The target is a DUF2116 family Zn-ribbon domain-containing protein from a Bacteroidales bacterium.

Target sequence: MGYDKNIRKMPVCLECGNRIRYGRTDKKFCCEDCRTKHHNDLARAGRSFRNKVIAIINRNYEILDGILRMGMDSADLVDLSALGFAPGMVTSYRHIGKHDVFTCYDIKYIMTKTRIYSIVKINNLSVNLQIKTEMKDQ

Starting minibinder sequence: MEEYLERLLERLFRLAEEYRRFSRDRDEYDRMYMKVRFLYDKFEAYSRAARSGGPEARREAEERLRRLAEELEEVAREYEARLERARRAQ

Computed backbone of the complex, before any changes:
């Protein structure tokens, strides 16, 4: 009789959905395994999303690197989109003079409505010098 | 159209490989090979879009394949000229 009253007030487990049979009425999980699984699933979902974003940026990098490896420094955005290029997925952006300048890891490029241009590999020192020089020449 | 483009791409791979046999310029060979791979990837992407896209996407993909055919023909002429120069310089 008494434990029927306590059972009706006891919460359900956030992981398995079974009514929690013992403990405080603010208990969230029926056992340590459920608690661990629940927290691990939340952490995995967070890592899964970030990994998906990174994969998109990595694919952009592979495409840009391929253009450089064939000895070119520009490409048509329609072609890039067909290859899986995602224009909004960049590691940095600056508006310099009249140009929209983007980076994808260590590759810099200028993007317009229809094309990307001036694709080049960079390093930290070269990036700073190139940006200043381009601004003066504009 | 697809069969013609496949033959052009196969020809380009062979031209690049022949260039490698007659030239010591590894950087030029690498650029030639990477370009053919890039063009092949475009062929695959637009071929897929032409087969499985909606009417608008299919029309655009077919136009892109037509332009790709023109590009492949231009690249073939360029690769043949490079191969000819490499054979004569041997």
């Amino acid at each position: 009789m008494g434990y029927d009253k306590n059972i009706r007030k006891m919460p359900v487990c956030l992981e398995c959905g079974n009514r929690i049979r013992y403990g405080r009425t603010d208990k969230k999980f029926c056992c340590e395994d459920c608690r661990t699984k629940h927290h691990n699933d939340l952490a995995r979902a967070g890592r899964s999303f970030r990994n998906k974003v990174i994969a998109i940026i990595n694919r952009n990098y592979e495409i840009l690197d391929g253009i450089l490896r064939m000895g070119m420094d520009s490409a048509d955005l329609v072609d890039l989109s067909a290859l899986g290029f995602a224009p909004g997925m960049v590691t940095s952006y600056r508006h310099i003079g009249k140009h929209d300048v983007f980076t994808c890891y260590d590759i810099k490029y200028i993007m317009t409505k229809t094309r990307i241009y001036s694709i080049v590999k960079i390093n930290n020192l070269s990036v700073n010098l190139q940006i200043k020089t381009e601004m003066k020449d504009q | 159209m697809e069969e013609y483009l496949e033959r052009l791409l196969e020809r380009l791979f062979r031209l690049a490989e022949e260039y490698r046999r007659f030239s010591r310029d590894r950087d030029e060979y690498d650029r030639m090979y990477m370009k053919v791979r890039f063009l092949y990837d475009k062929f695959e992407a637009y071929s897929r879009a032409a087969r499985s896209g909606g009417p608008e996407a299919r029309r655009e993909a077919e136009e892109r394949l037509r332009r790709l055919a023109e590009e492949l023909e231009e690249v073939a002429r360029e690769y043949e000229a490079r191969l000819e120069r490499a054979r004569r310089a041997q």

All structures and binding outcomes here are computed predictions, and none has been measured.

## Trial 1: Positions 41 and 66

Q: In the starting binder, our first baseline, Asp41 on helix 2 only grazes the target's Leu83, and Arg66 on helix 3 has no lasting contact. How does Asp41→Gly + Arg66→Glu look for binding?

A: Poor; predicted binding deteriorates. Gly41 still grazes Leu83 and Glu66 stays clear of the target, but the binder's Lys42 stops packing against Leu83. Glycine may loosen the helix, though the two mutations are not separated here.

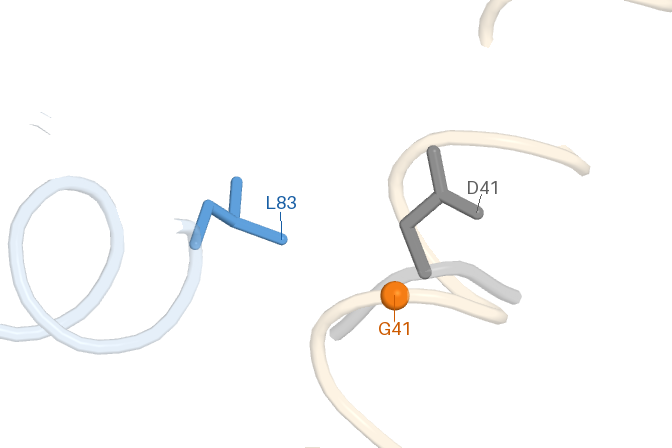
Asp41→Gly beside the target's Leu83, with the old side chain gray, the new one orange and target residues blue. The close-ups each come from a single predicted structure, whose polar contacts are dashed; the description keeps to bonds found in a majority of the models.

## Trial 2: Positions 35, 38 and 60

Q: The binder's Lys35 rests on the target's Met70, Phe38 lies against Ile67, Met70 and Leu83, and Glu60 skims Val78. Would Lys35→Gly + Phe38→Asn + Glu60→Tyr strengthen the grip?

A: No, the predicted grip weakens greatly, and no reliable binding arrangement emerges. A small polar asparagine would cover that hydrophobic patch poorly, and glycine can destabilize a helix, but any of the three mutations could contribute.

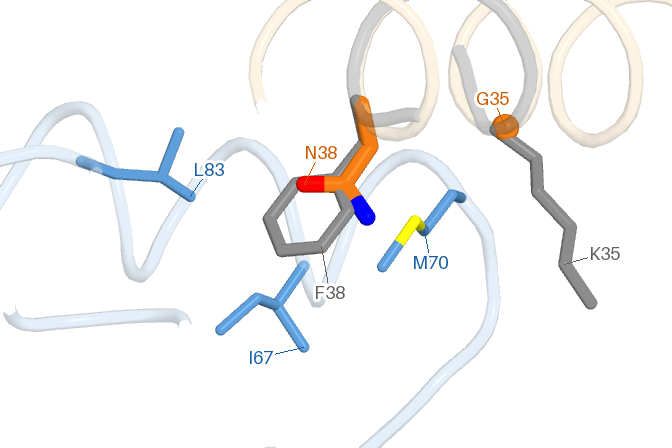
Phe38→Asn and Lys35→Gly laid onto the baseline pose, with the target's Ile67, Met70 and Leu83.

## Trial 3: Positions 35 and 45

Q: Lys35 touches the target's Met70, and the binder's Ala45 sits against the target's Ala82. How does Lys35→Leu + Ala45→Asp compare with the baseline in affinity?

A: It falls far short in the prediction, with no dependable placement on the target. Aspartate would press a charge into a close nonpolar contact, which makes it a plausible cause, although leucine's share is unknown.

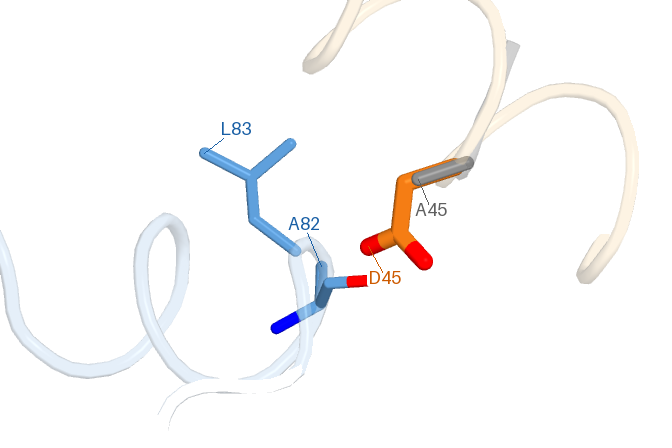
Ala45→Asp laid onto the baseline pose, near the target's Ala82 and Leu83.

## Trial 4: Positions 31 and 64

Q: The binder's Arg31 lies over the target's Met70 and Gly71. Arg64, on helix 3, forms salt bridges with the target's Asp76 and Asp79 and leans on Val78. Is Arg31→Lys + Arg64→Phe a better, worse or equivalent binder?

A: A much worse binder, as modelled. Lys31 keeps both contacts, while Phe64 makes no stable ones. Losing the charge that paired with two aspartates probably hurts, but the lysine may carry a cost too.

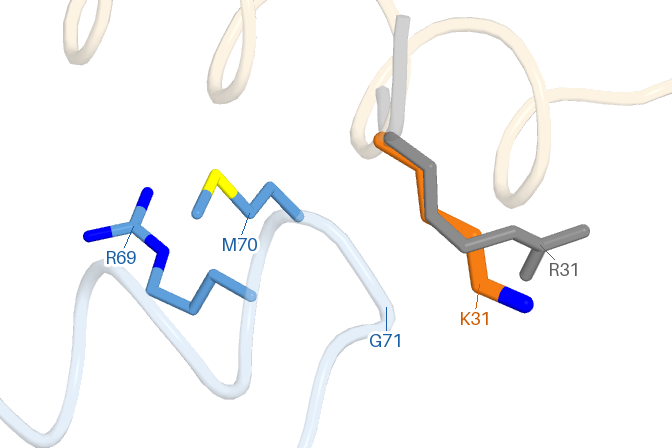
Arg31→Lys beside the target's Arg69, Met70 and Gly71.

## Trial 5: Position 42

Q: The binder's Lys42 packs against the target's Asp79 and Leu83, and forms a salt bridge with that aspartate. Does Lys42→Glu favour binding or disfavour it?

A: It strongly disfavours predicted binding, and the binder finds no convincing pose. The mutation puts a negative charge beside Asp79, so repulsion is a likely reason.

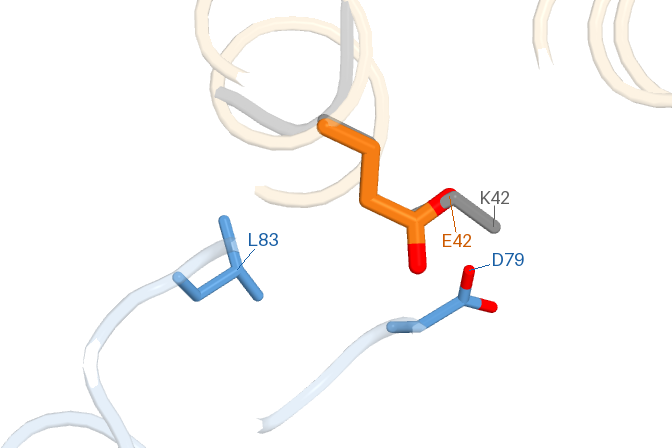
Lys42→Glu laid onto the baseline pose, with the target's Asp79 and Leu83.

## Trial 6: Positions 30, 55 and 66

Q: The binder's Asp30 only just reaches the target's Arg69, while Pro55, in a loop, and Arg66 have no persistent contacts. How does Asp30→Glu + Pro55→Gly + Arg66→Glu look?

A: Promising: predicted binding improves, and all three mutations enter the baseline. Glu30 forms a salt bridge with Arg69, presumably because its extra methylene brings the charge within reach. Gly55 and Glu66 remain off the interface, so the bridge is the most visible explanation, though it is not isolated.

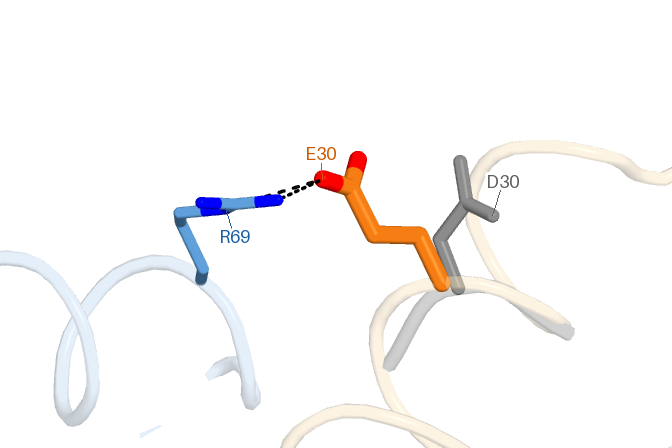
Asp30→Glu beside the target's Arg69.

## Trial 7: Position 38

Q: In this baseline, the binder's Phe38 packs against the target's Met70 and Leu83. Would Phe38→Tyr tighten the binder's hold?

A: Yes, it is predicted to strengthen binding, and Tyr38 is carried forward. The ring still covers Met70 and Leu83. Its added hydroxyl may suit the polar edge of the patch, but the unchanged contacts do not explain the gain.

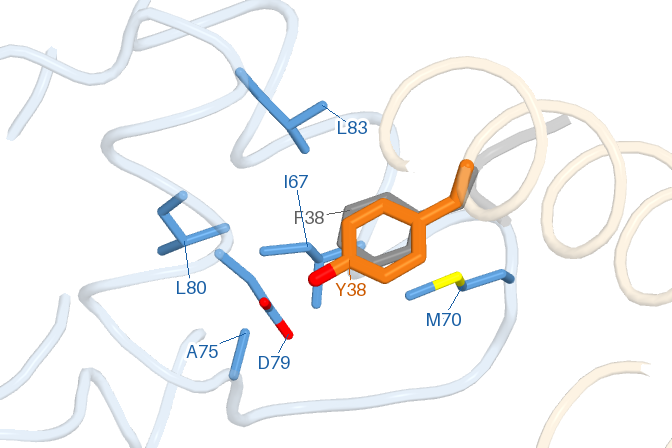
Phe38→Tyr among the target's Ile67, Met70, Ala75, Asp79, Leu80 and Leu83.

## Trial 8: Positions 41, 42 and 64

Q: The binder's Asp41 brushes the target's Leu83, Lys42 meets Asp79 and Leu83, and Arg64 engages Asp76, Val78 and Asp79. How does the affinity of Asp41→Glu + Lys42→Tyr + Arg64→Glu compare with the baseline's?

A: The computed affinity is far lower, and the binder moves to a different pose. There Glu41 forms a salt bridge with the target's Lys108 and a hydrogen bond with Ser118, Tyr42 meets His99 and Ile110, and Glu64 touches Thr112. A glutamate facing two aspartates plausibly helps drive it from the original site.

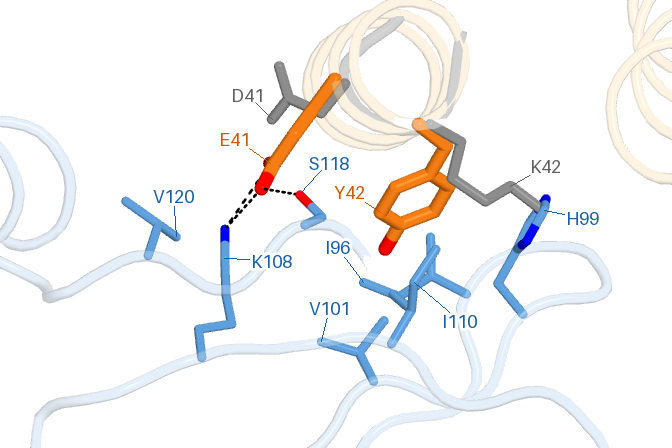
Lys42→Tyr and Asp41→Glu with the old binder laid onto the new pose, near target residues including His99, Lys108, Ile110 and Ser118.

## Trial 9: Position 31

Q: The binder's Arg31 spans the target's Met70 and Gly71. Is Arg31→Ala better, worse or equivalent?

A: Much worse, by prediction. Ala31 still touches Met70 but no longer reaches Gly71. Arginine seems to supply something a methyl group cannot, perhaps its reach, its charge or both.

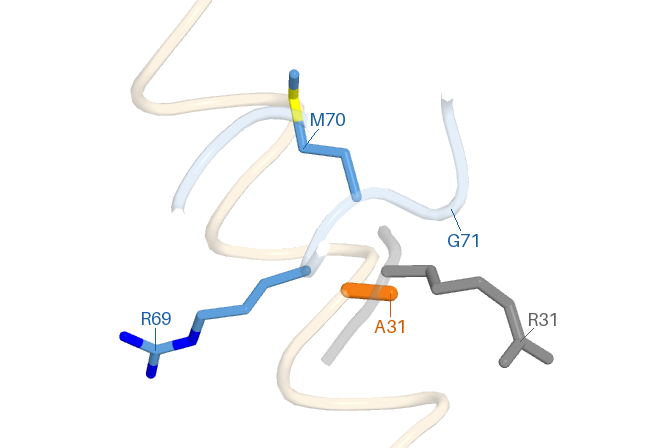
Arg31→Ala near the target's Arg69, Met70 and Gly71.

## Trial 10: Positions 31 and 64

Q: The binder's Arg31 covers the target's Met70 and Gly71, while Arg64 holds Asp76, Val78 and Asp79. Does Arg31→Glu + Arg64→Ser favour binding?

A: It heavily disfavours binding in the model. Glu31 retains both contacts, but the short, neutral Ser64 loses hold of the target. The missing salt bridges and the reversed charge at position 31 could each be responsible.

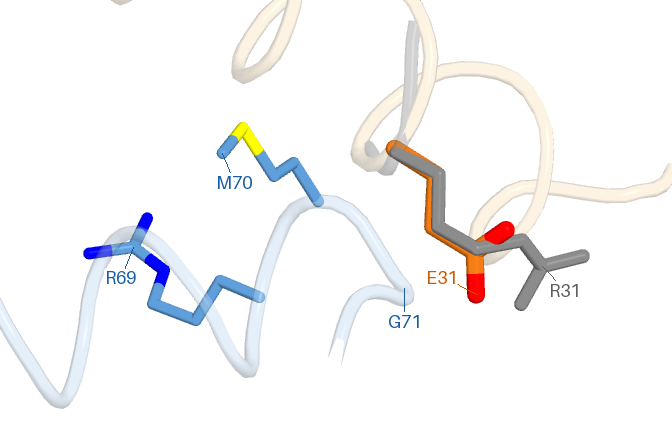
Arg31→Glu alongside the target's Arg69, Met70 and Gly71.

## Trial 11: Positions 30, 31 and 35

Q: The binder's Glu30 pairs with the target's Arg69, Arg31 contacts Met70 and Gly71, and Lys35 touches Met70. How does Glu30→Phe + Arg31→Tyr + Lys35→Ala look for binding?

A: Very poor; predicted binding drops sharply, leaving no trustworthy pose. Phenylalanine cannot form the salt bridge, and Arg31 is gone as well. Both probably matter, though their shares cannot be told apart.

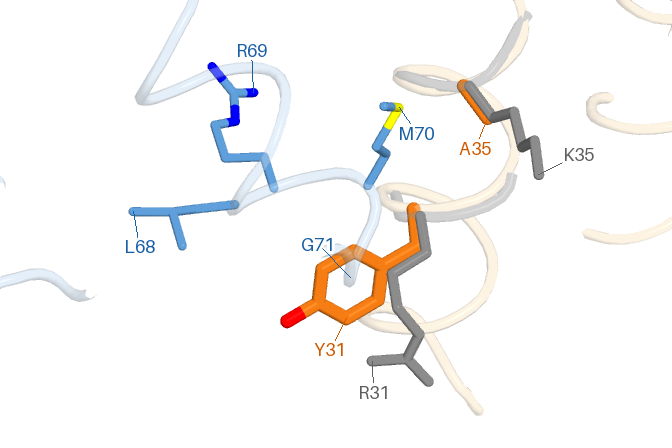
Arg31→Tyr and Lys35→Ala laid onto the baseline pose, with the target's Leu68, Arg69, Met70 and Gly71.

## Trial 12: Position 31

Q: With the binder's Arg31 resting on the target's Met70 and Gly71, would Arg31→Glu alone strengthen the grip?

A: No, the modelled grip is far weaker. Glu31 touches only Met70 here. It also reached Gly71 in trial 10, which fared badly too, so that contact may not be the whole story. Arginine's positive, hydrogen-bond-donating tip may suit this spot, where a target helix ends and backbone carbonyls tend to be exposed.

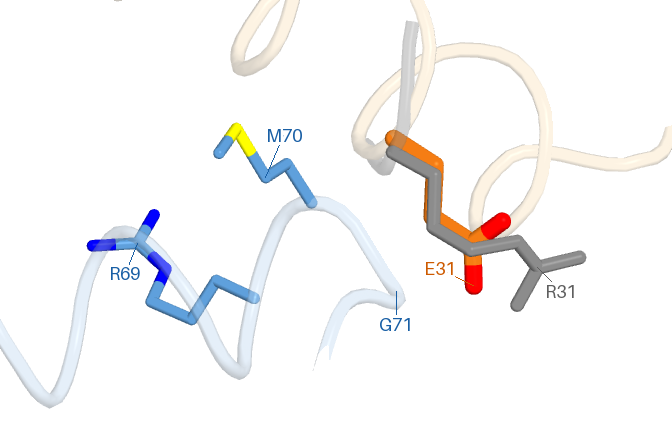
Arg31→Glu facing the target's Arg69, Met70 and Gly71.

## Trial 13: Positions 26, 35 and 42

Q: The binder's Arg26 has no regular contact, Lys35 lies on the target's Met70, and Lys42 meets Asp79 and Leu83. How does Arg26→Pro + Lys35→Met + Lys42→Ala compare with the baseline?

A: Its predicted affinity falls well short, with no credible docked arrangement. Proline may distort helix 2, and alanine would leave Leu83 less covered. Methionine's own effect cannot be read from this combination.

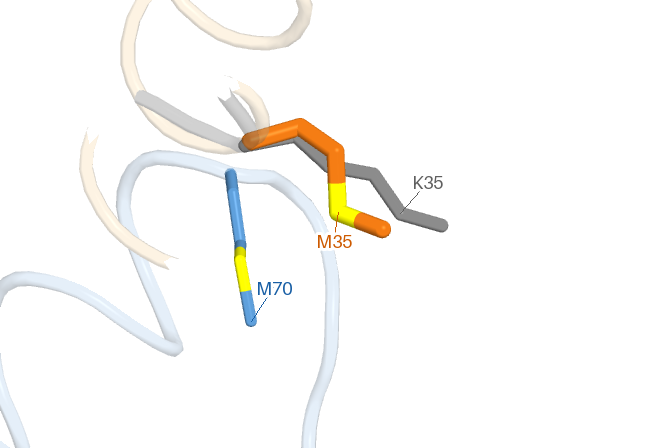
Lys35→Met laid onto the baseline pose, beside the target's Met70.

## Trial 14: Positions 42 and 49

Q: The binder's Lys42 packs on the target's Leu83 and forms a salt bridge with Asp79, while Ala49 makes no sustained contact. Is Lys42→Leu + Ala49→Met better, worse or equivalent?

A: A better binder is predicted, and both mutations join the baseline. Leu42 gives up the salt bridge but still packs against Asp79 and Leu83, and Met49 reaches the target's Ala82. Added hydrophobic packing probably explains the gain, though neither mutation is tested alone. The bridge is dispensable here, which supports repulsion as the trouble with Glu42.

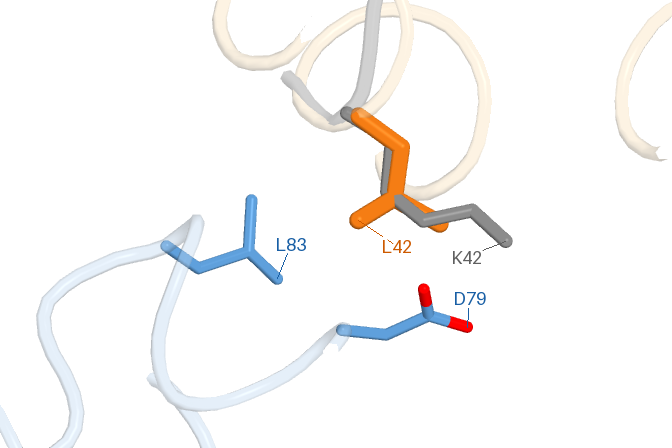
Lys42→Leu against the target's Asp79 and Leu83.

## Trial 15: Position 35

Q: The binder's Lys35 rests against the target's Met70. Does Lys35→Ala favour binding or disfavour it?

A: Neither, the prediction suggests, so the baseline keeps lysine. Ala35 still touches Met70, implying that the long chain and its charge add little. The earlier losses involving position 35 may therefore owe more to the accompanying mutations, although those trials used older baselines.

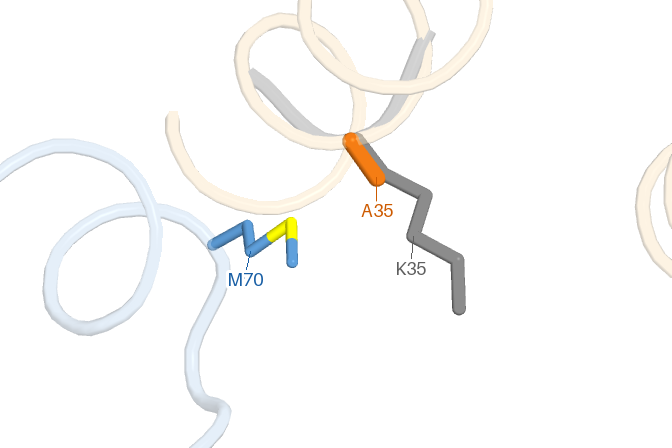
Lys35→Ala beside the target's Met70.

## Trial 16: Positions 27, 34 and 35

Q: The binder's Asp27 stays off the target, Met34 lies on the target's Arg69 and Met70, and Lys35 touches Met70. How does Asp27→Lys + Met34→Tyr + Lys35→Ala look?

A: Unremarkable, with predicted binding about the same and the baseline retained. Lys27 makes no lasting contact, while Tyr34 and Ala35 keep their predecessors' partners. The binder's Glu30 gains packing against the target's Arg69, and Tyr38 against Ile67, without evident benefit. Position 34 appears to have room for a ring.

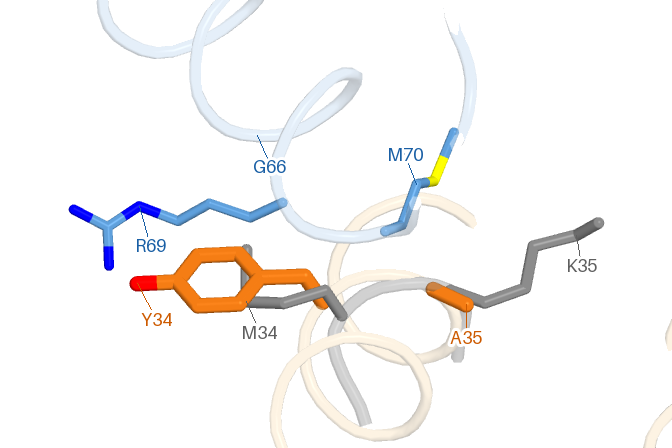
Met34→Tyr and Lys35→Ala near the target's Gly66, Arg69 and Met70.

## Trial 17: Positions 24, 48 and 52

Q: The binder's Arg24, in a loop, and Arg48 and Ser52, on helix 2, have no consistent target contacts. Would Arg24→Ser + Arg48→His + Ser52→His strengthen the grip?

A: No, computed binding stays roughly where it was, and the baseline stands. None of the new side chains engages the target either, which probably explains the indifference.

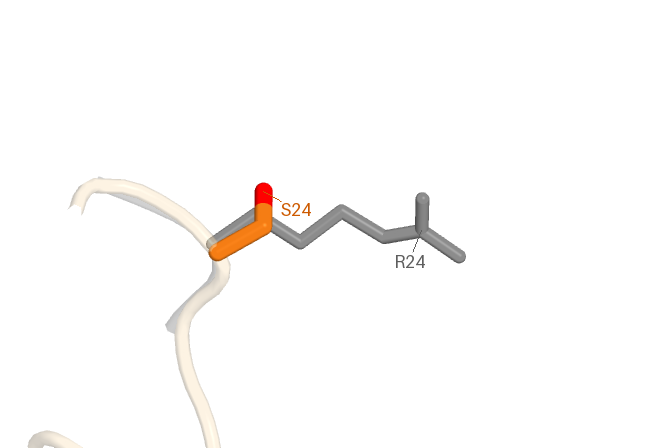
Arg24→Ser, with no target residue close enough to be drawn.

## Trial 18: Positions 30 and 31

Q: The binder's Glu30 forms a salt bridge with the target's Arg69, and Arg31 lies across Met70 and Gly71. How does Glu30→Ala + Arg31→Tyr compare with the baseline in affinity?

A: It is predicted to trail far behind. Ala30 loses touch with the target, and Tyr31 packs against Arg69 and Met70 but misses Gly71. The ring apparently cannot make up for losing both the salt bridge and the arginine.

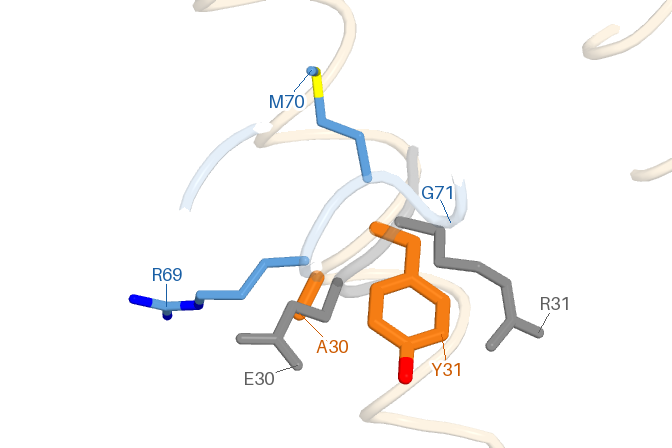
Arg31→Tyr and Glu30→Ala with the target's Arg69, Met70 and Gly71.

## The resulting design

The best design is the one from trial 14, carrying Asp30→Glu + Phe38→Tyr + Lys42→Leu + Ala49→Met + Pro55→Gly + Arg66→Glu. It is predicted to bind far better than the starting binder, with a confidently modelled interface.

Final sequence: MEEYLERLLERLFRLAEEYRRFSRDRDEYERMYMKVRYLYDLFEAYSRMARSGGGEARREAEERLERLAEELEEVAREYEARLERARRAQ

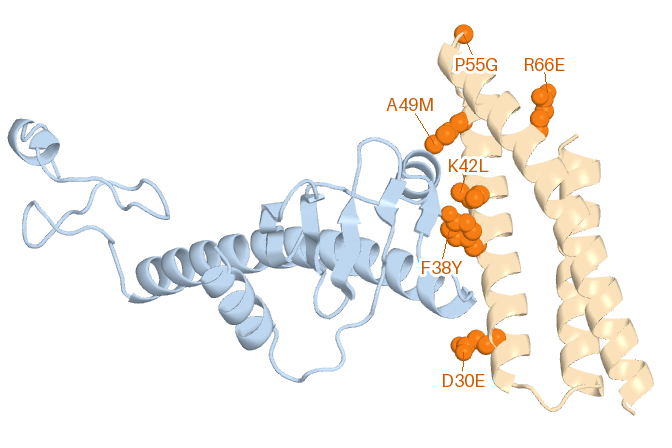
The whole final complex, with the target pale blue, the binder pale orange and side chains that differ from the start as orange spheres.

## What this target wants

The predictions favour a binder helix that lays nonpolar surface along the target's Met70, Leu83 and Ala82. That means an aromatic ring at binder position 38, with tyrosine preferred to phenylalanine, and leucine at 42 together with methionine at 49. Methionine or tyrosine appears acceptable at 34, and lysine or alanine at 35. Position 45 probably needs to stay small and nonpolar.

Around this core, the favoured design places Glu30 opposite the target's Arg69, Arg31 over Met70 and Gly71, and Arg64 against Asp76 and Asp79. Every variant replacing either binder arginine is predicted to bind far worse, although only position 31 is tested alone. The binder's Tyr46, never mutated, hydrogen-bonds to the target's Val78 backbone and to Asp79 while packing on Ala82.

The predictions argue against shortening Arg31 or making it acidic, and against glutamate at 42. With less certainty, because other mutations accompany them, they also discourage acidic residues at 45 and 64, a small polar residue at 38, and glycine or proline within helix 2.